The starting design is a 68-residue minibinder that rests its second and third helices against bacterial PurS, a subunit of phosphoribosylformylglycinamidine synthase.

Target sequence: MPKVTVLVRLKASLDDAQGRVVERALRQLGFESVHKVRIGKLIELWLDDMLSPDQARQQAEQMCRQLLANPVVEEFEVRVG

Starting binder sequence: GEEPLEISEEERRLLREGAGEAIVEEFERSFRLLREQGPSMPEEERREAEESARRRFRIFMRAVRAAQ

The predicted pose of the binder on its target:
């Protein structure tokens, strides 16, 4: 059962308010070297064994475009295996 | 007519009960981002982002309601 890992995050041009709050919290704890924090999603999928790695990647990319991400404001990375 | 980019109290309750608080917070964050940053986008890009967000939300709500 092939595993596919999906990483979804806001495009760099968009402000990440959650990331800004985490950045401030880390600096309050003394981690002053933190320049920027951005927070995204990790989604793991287990797909049908009949799919080749290329087929699994292509299907997961379509899942991202249709459901797992908003492709206008987010980018995604698909890793097979 | 455009649907508002907000989760109603009833939708929030159903989504939380069926999928959990973390999913509710994710959709609330997504809608808030579009409300706050959408006006600074090109108009067509904003419309596409909002339509995509509404479609994804409707798919989730349909799944939650079907599980009742």
């Amino acid at each position: 059962m092939p595993k596919v890992t999906v990483l979804v995050r806001l495009k760099a041009s968009l402000d990440d308010a959650q990331g800004r709050v985490v950045e401030r919290a880390l600096r309050q704890l003394g981690f002053e070297s933190v320049h920027k924090v951005r927070i995204g999603k990790l989604i793991e999928l287990w797909l049908d064994d009949m799919l080749s790695p290329d087929q699994a990647r292509q299907q997961a990319e379509q899942m991202c475009r249709q459901l797992l991400a908003n492709p206008v404001v987010e980018e995604f990375e698909v890793r097979v295996g | 007519g455009e649907e508002p980019l907000e989760i109603s109290e009833e939708e929030r309750r159903l989504l939380r009960e069926g999928a959990g608080e973390a999913i509710v917070e994710e959709f609330e964050r997504s809608f808030r981002l579009l409300r706050e940053q959408g006006p600074s986008m090109p108009e067509e890009e904003r419309r596409e982002a909002e339509e995509s967000a509404r479609r994804r939300f409707r798919i989730f709500m349909r799944a939650v309601r079907a599980a009742q």

On helix 2, E26 forms a salt bridge with the target's K41, R29 lies against target Q18, L33 meets target L10, and Q37 hydrogen-bonds to the backbone of target D15. Helix 3 follows a target loop. Here E45 and A49 touch the target's V72, while S52 and the backbone of A49 hydrogen-bond to target N70. The binder's R56, I59 and F60 gather around target L67, with R56 also bonding to that residue's backbone and lying near the like charge of target K41. All structures and outcomes here are model predictions, and experiments might show something different.

What happens when the starting design receives L34F, Q37H and A49N together?

The variant is far inferior by the score, so the starting design remains the template, the design on which replacements are made. No reliable pose emerges. Histidine may fail to reproduce Q37's bond to target D15, while the larger side chains at 34 and 49 may crowd the target loop around N70, but their effects cannot be separated.

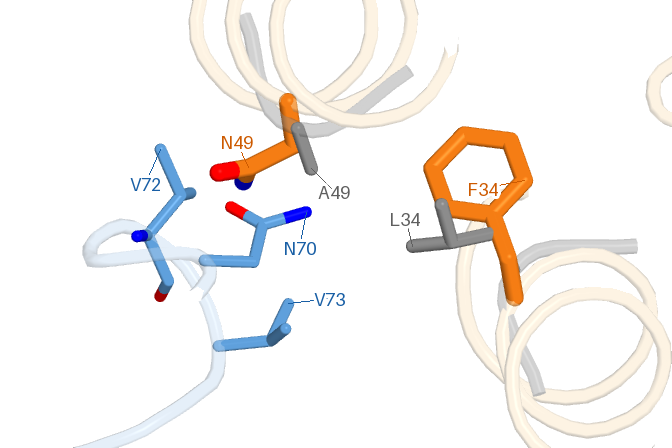
A49N and L34F are laid onto the earlier pose near target N70, V72 and V73, with old side chains gray, new ones orange and target residues blue. In every panel, a dashed line is a polar contact in that particular model; some don't hold up in repeat predictions, and the text doesn't count them.

How does R56K fare on its own?

By the score it is inferior, and arginine stays. R56 bonds to the backbone of target L67 and lies against target L67 and N70, whereas the lysine variant cannot be placed with confidence. Both side chains are positive, which suggests that arginine's reach or its flat guanidinium group matters beyond charge.

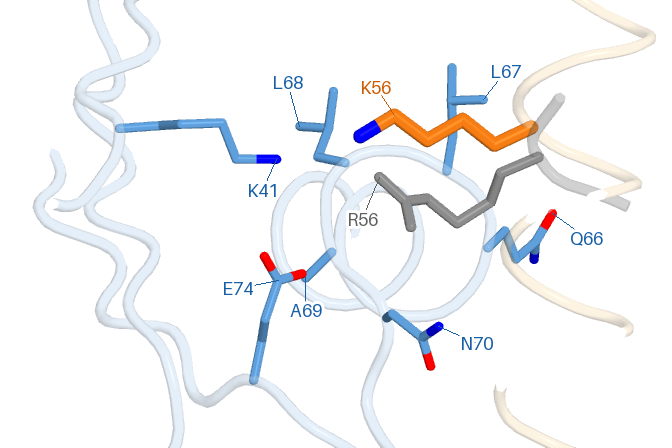
R56K is shown with target K41, L67, N70 and their neighbours.

What does S30Q do on helix 2?

It gives a design that is superior by the score and becomes the template. Serine has no lasting contact with the target, while glutamine hydrogen-bonds to target N70 and E74 and rests against the former. The longer side chain apparently bridges a gap to these polar partners, outweighing the loss of R29's packing against target Q18.

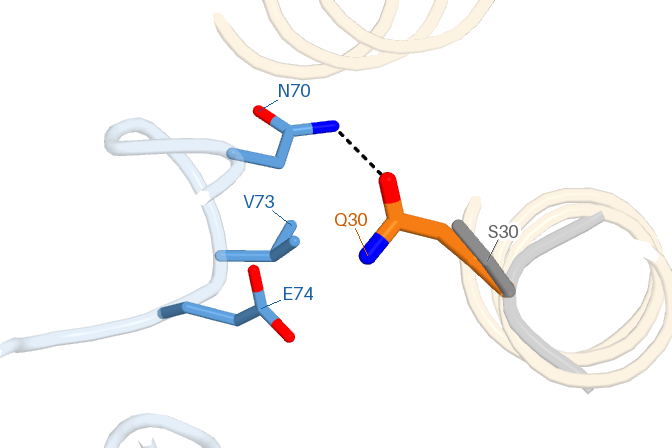
S30Q appears beside target N70, V73 and E74.

What follows from combining Q30N, L33I and M41W?

This combination is far inferior by the score and is dropped. Its pose is uncertain, so any explanation is tentative. Asparagine may be too short for Q30's bonds to target N70 and E74, isoleucine may fit target L10 differently, and tryptophan adds bulk where the binder's loop only brushes target V72 and V73.

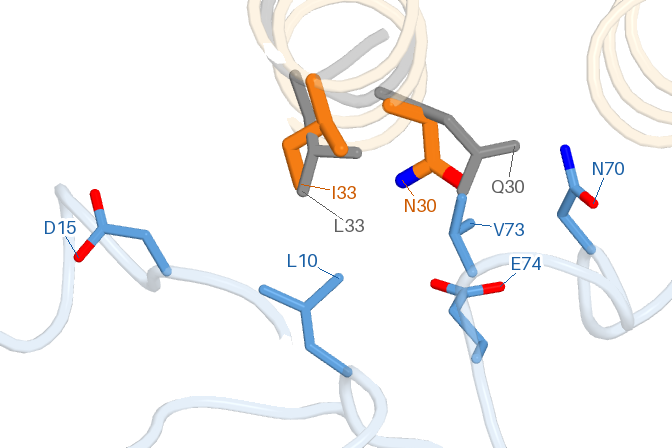
Q30N and L33I are drawn with target residues including L10, N70 and E74.

How do E45L, E48K and R55E affect the design?

The variant is about level with the template by the score, and none of the replacements is kept. L45 has less contact with target V72 than glutamate does, position 48 grazes that valine either way, and position 55 loses its faint contact with target R65. These peripheral positions seem to tolerate changes of charge, although opposing effects could be cancelling.

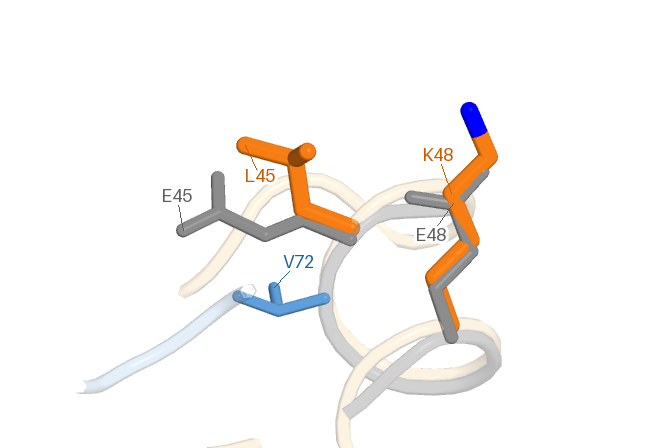
E45L and E48K are shown next to target V72.

What about M41L, E50I and S52N?

Together they are superior by the score, and all three enter the template. N52 keeps serine's hydrogen bond to target N70 and adds packing against it. L41 only skims target V73, and position 50 has no stable target contact before or after. Elsewhere, L33 gains contact with target V73 and E48 settles against target V72. A closer fit along this loop is a plausible cause, but no single replacement can take the credit.

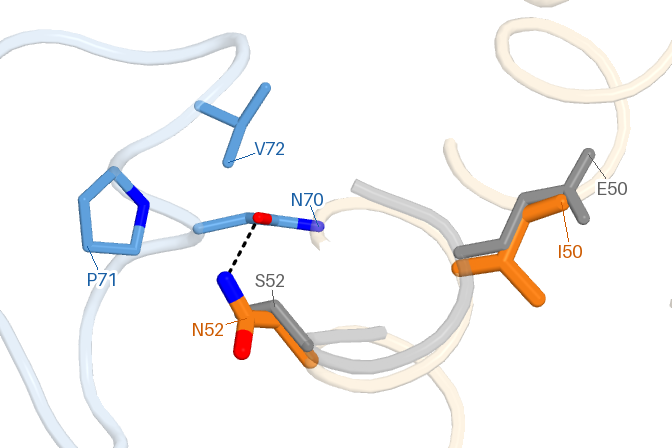
S52N and E50I appear with target N70, P71 and V72.

Where does R29V leave the design?

The score is essentially unchanged, and the template keeps R29. Arginine at this stage hydrogen-bonds to target Q18, while valine packs against the same residue. One modest contact appears to substitute for another.

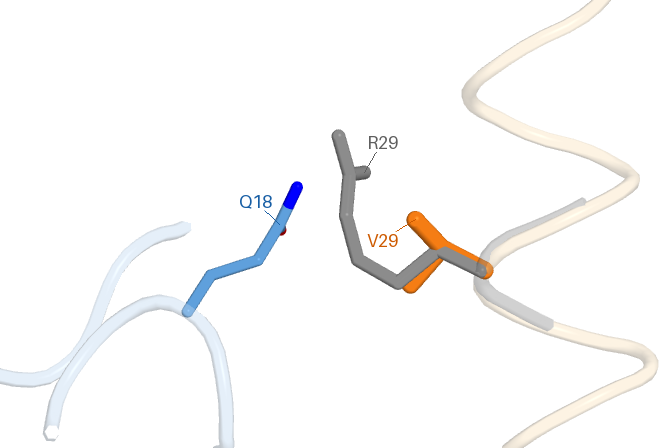
R29V is shown beside target Q18.

What is the result of E43P, R56K and R62E on helix 3?

The result is inferior by the score and is set aside. Positions 43 and 62 make no persistent target contact in either form. K56 still lies against target L67 and near the positive target K41, but lacks arginine's backbone hydrogen bond. That loss may contribute, as may effects of the other replacements on the helix itself.

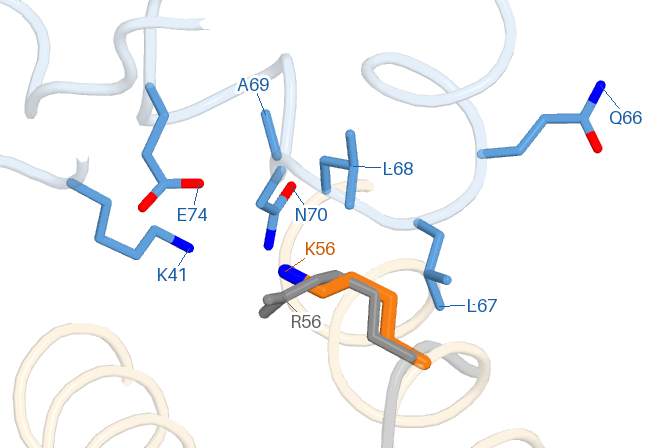
The R56K replacement in this variant is drawn among target K41, L67, A69 and N70.

And if R56K alone is made on this template?

It is also inferior by the score, so the other two replacements are not needed for a decline. The bond to the backbone of target L67 again disappears. In addition, R29 loses its bond to target Q18 and E26 comes near the negative target E74, hinting that position 56 influences how helix 2 sits.

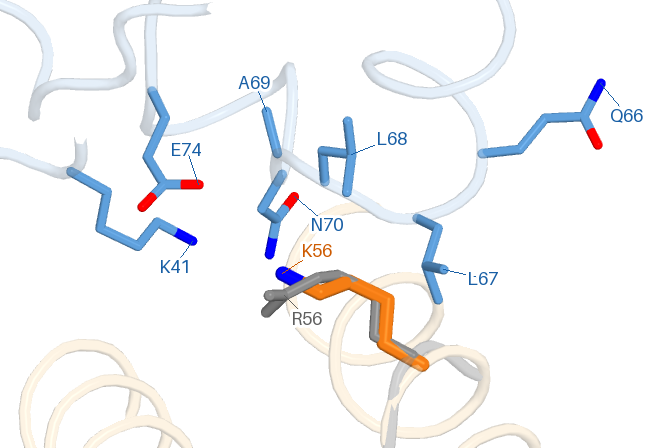
R56K is seen with target residues including K41, L67 and E74.

How does a variant carrying L41V, E45K and E48Q compare?

By the score it is far inferior to the template. V41 brushes target L14 instead of target V73, while positions 45 and 48 meet target V72 much as before. Such small changes in contact do not explain so large a drop.

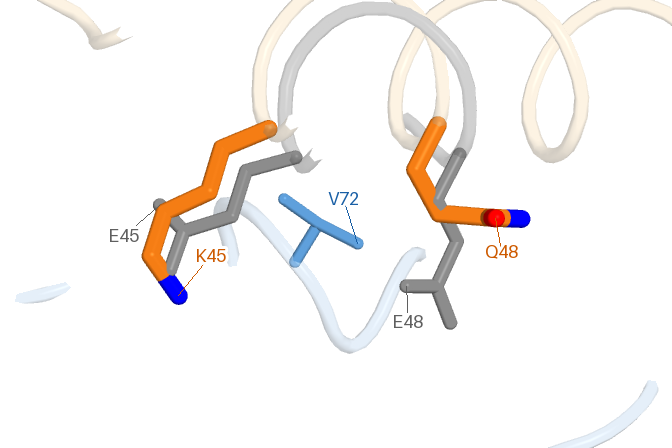
E48Q and E45K are drawn near target V72.

What does E48F bring?

It brings a design inferior by the score, and glutamate is retained. E48 lies against target V72, whereas phenylalanine hardly reaches it. An aromatic ring might seem a natural partner for valine, but it probably cannot follow the path of the more flexible glutamate.

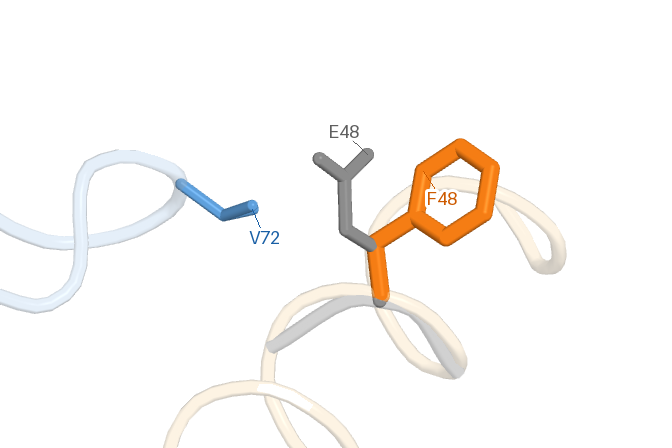
E48F is shown with target V72.

What happens with L41N in the binder's loop?

This single replacement is far inferior by the score. Leucine's light touch on target V73 vanishes, and the changes spread: Q30 loses its bond and packing with target N70, R29 loses its bond to target Q18, E26 approaches target E74, and the binder's P39 meets target V72. Leucine may help position the helices in a way that a small polar side chain cannot. That would also fit the decline of the variant containing the shorter, branched V41.

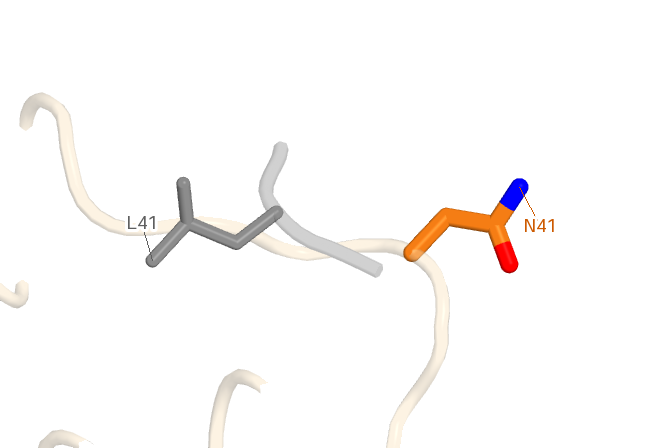
L41N is shown with the old binder laid onto the new pose, and no target residue is near enough to draw.

How does the design respond to V64A?

The variant is superior by the score and takes over as the template. Neither valine nor alanine has a steady target contact here. The gains appear at R29, which adds a salt bridge to target D16, packing against target Q18 and a hydrogen bond to the backbone of target I39. A smaller residue at 64 may let the helices settle differently, bringing the arginine to these partners indirectly.

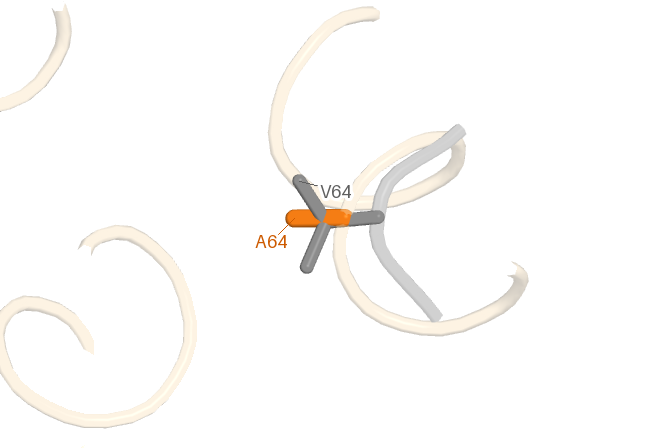
V64A is shown with no target residue close enough to be drawn.

What comes of R29W, N52S and R55T?

The set proves inferior by the score and is not carried forward. Tryptophan rests on target L10, giving up arginine's polar links to target D16, Q18 and I39. S52 keeps the bond to target N70 without the packing, T55 loses faint contacts with target R65 and Q66, and E48 no longer packs against target V72. The lost arginine network is a likely contributor, though this variant does not isolate it.

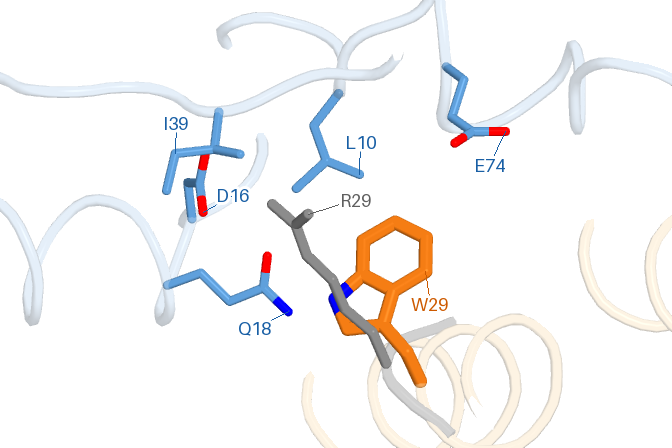
R29W appears among target L10, D16, Q18 and I39.

What does R56K do with A64 in place?

It is again inferior by the score. This time lysine keeps the backbone bond to target L67 and avoids target K41, but contact with target A69 goes, as do R29's polar links to target D16, Q18 and I39. Loss of the backbone bond therefore cannot explain every lysine result. More likely, arginine helps seat the interface as a whole.

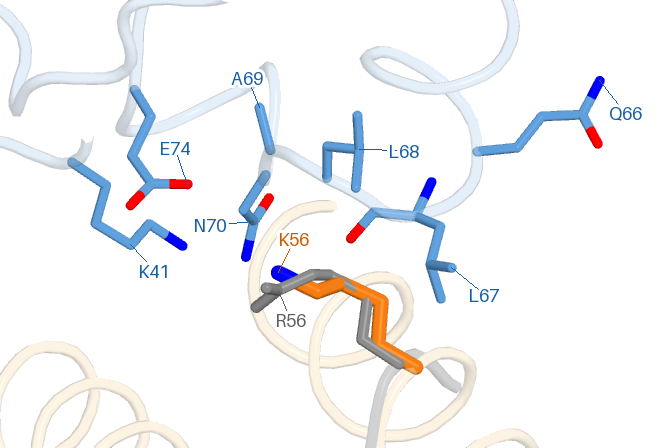
R56K is drawn with target K41, L67, A69 and nearby residues.

How does I59T turn out?

It is far inferior by the score, and isoleucine stays. Threonine still touches target L67, but offers that leucine less hydrocarbon surface and a polar hydroxyl. R29 also loses its contacts with target D16 and Q18. A poorer hydrophobic fit may thus disturb the other helix too.

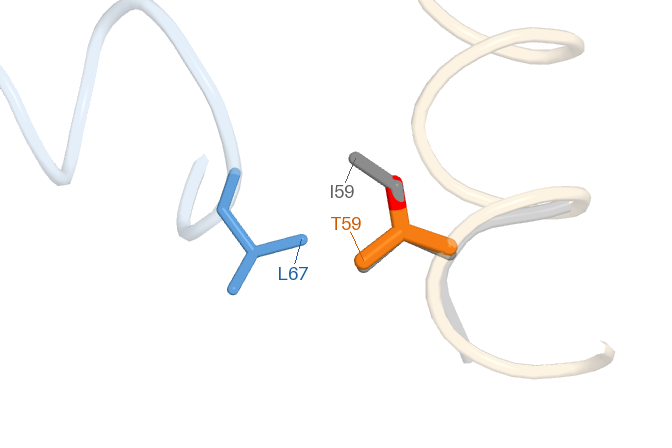
I59T is shown against target L67.

What is the effect of E26F, R29T and I59W together?

By the score this variant is far inferior, leaving the template unchanged. It has no trustworthy pose. Phenylalanine cannot form E26's salt bridge with target K41, threonine lacks R29's charge and reach toward target D16, and tryptophan may be too large beside target L67. Any of these could contribute.

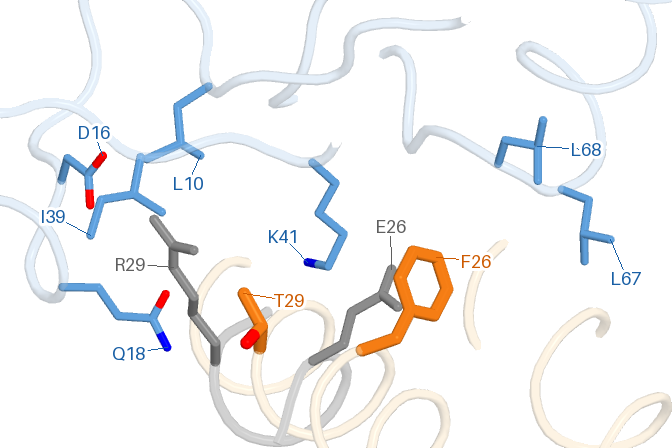
R29T and E26F are drawn with target residues including D16, Q18, I39 and K41.

The best design overall carries S30Q, M41L, E50I, S52N and V64A. It is far superior to the starting design by the score, and its interface is predicted with confidence.

Final binder sequence: GEEPLEISEEERRLLREGAGEAIVEEFERQFRLLREQGPSLPEEERREAIENARRRFRIFMRAARAAQ

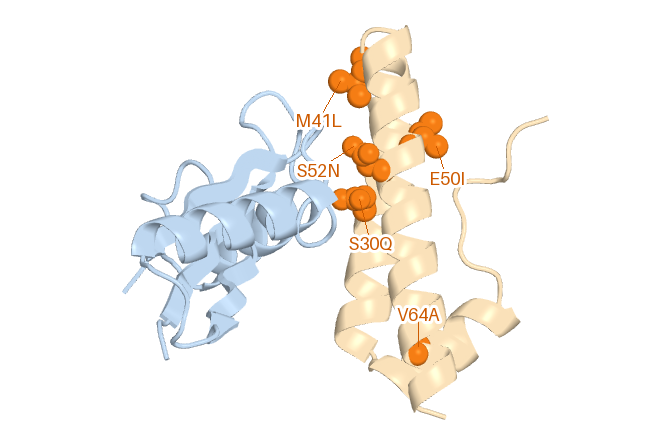
The final complex has the target in pale blue and the binder in pale orange, with side chains that differ from the start as orange spheres.

For this target, the predictions favor a hydrophobic patch supported by well-placed polar side chains. Target L67 is covered by the binder's nonpolar I59 and F60 together with R56, where arginine is consistently preferred to lysine. Target N70 is met by the amides of Q30 and N52 and by the backbone of the small A49, with the benefit of Q30 shown on its own. The binder's L33 covers target L10 and V73, and E48 lies along target V72. Around these, an acidic residue at binder position 26 pairs with target K41, Q37 bonds to the backbone of target D15, and R29 reaches target D16, Q18 and I39 once A64 is present.

The predictions also favor leucine at binder position 41 and alanine at 64, although these have little or no target contact. They argue against asparagine at 41, phenylalanine at 48, lysine at 56 and threonine at 59. Bulky aromatics at 26, 29, 34, 41 and 59 appear only in inferior combinations, so they deserve caution, though their individual effects remain untested.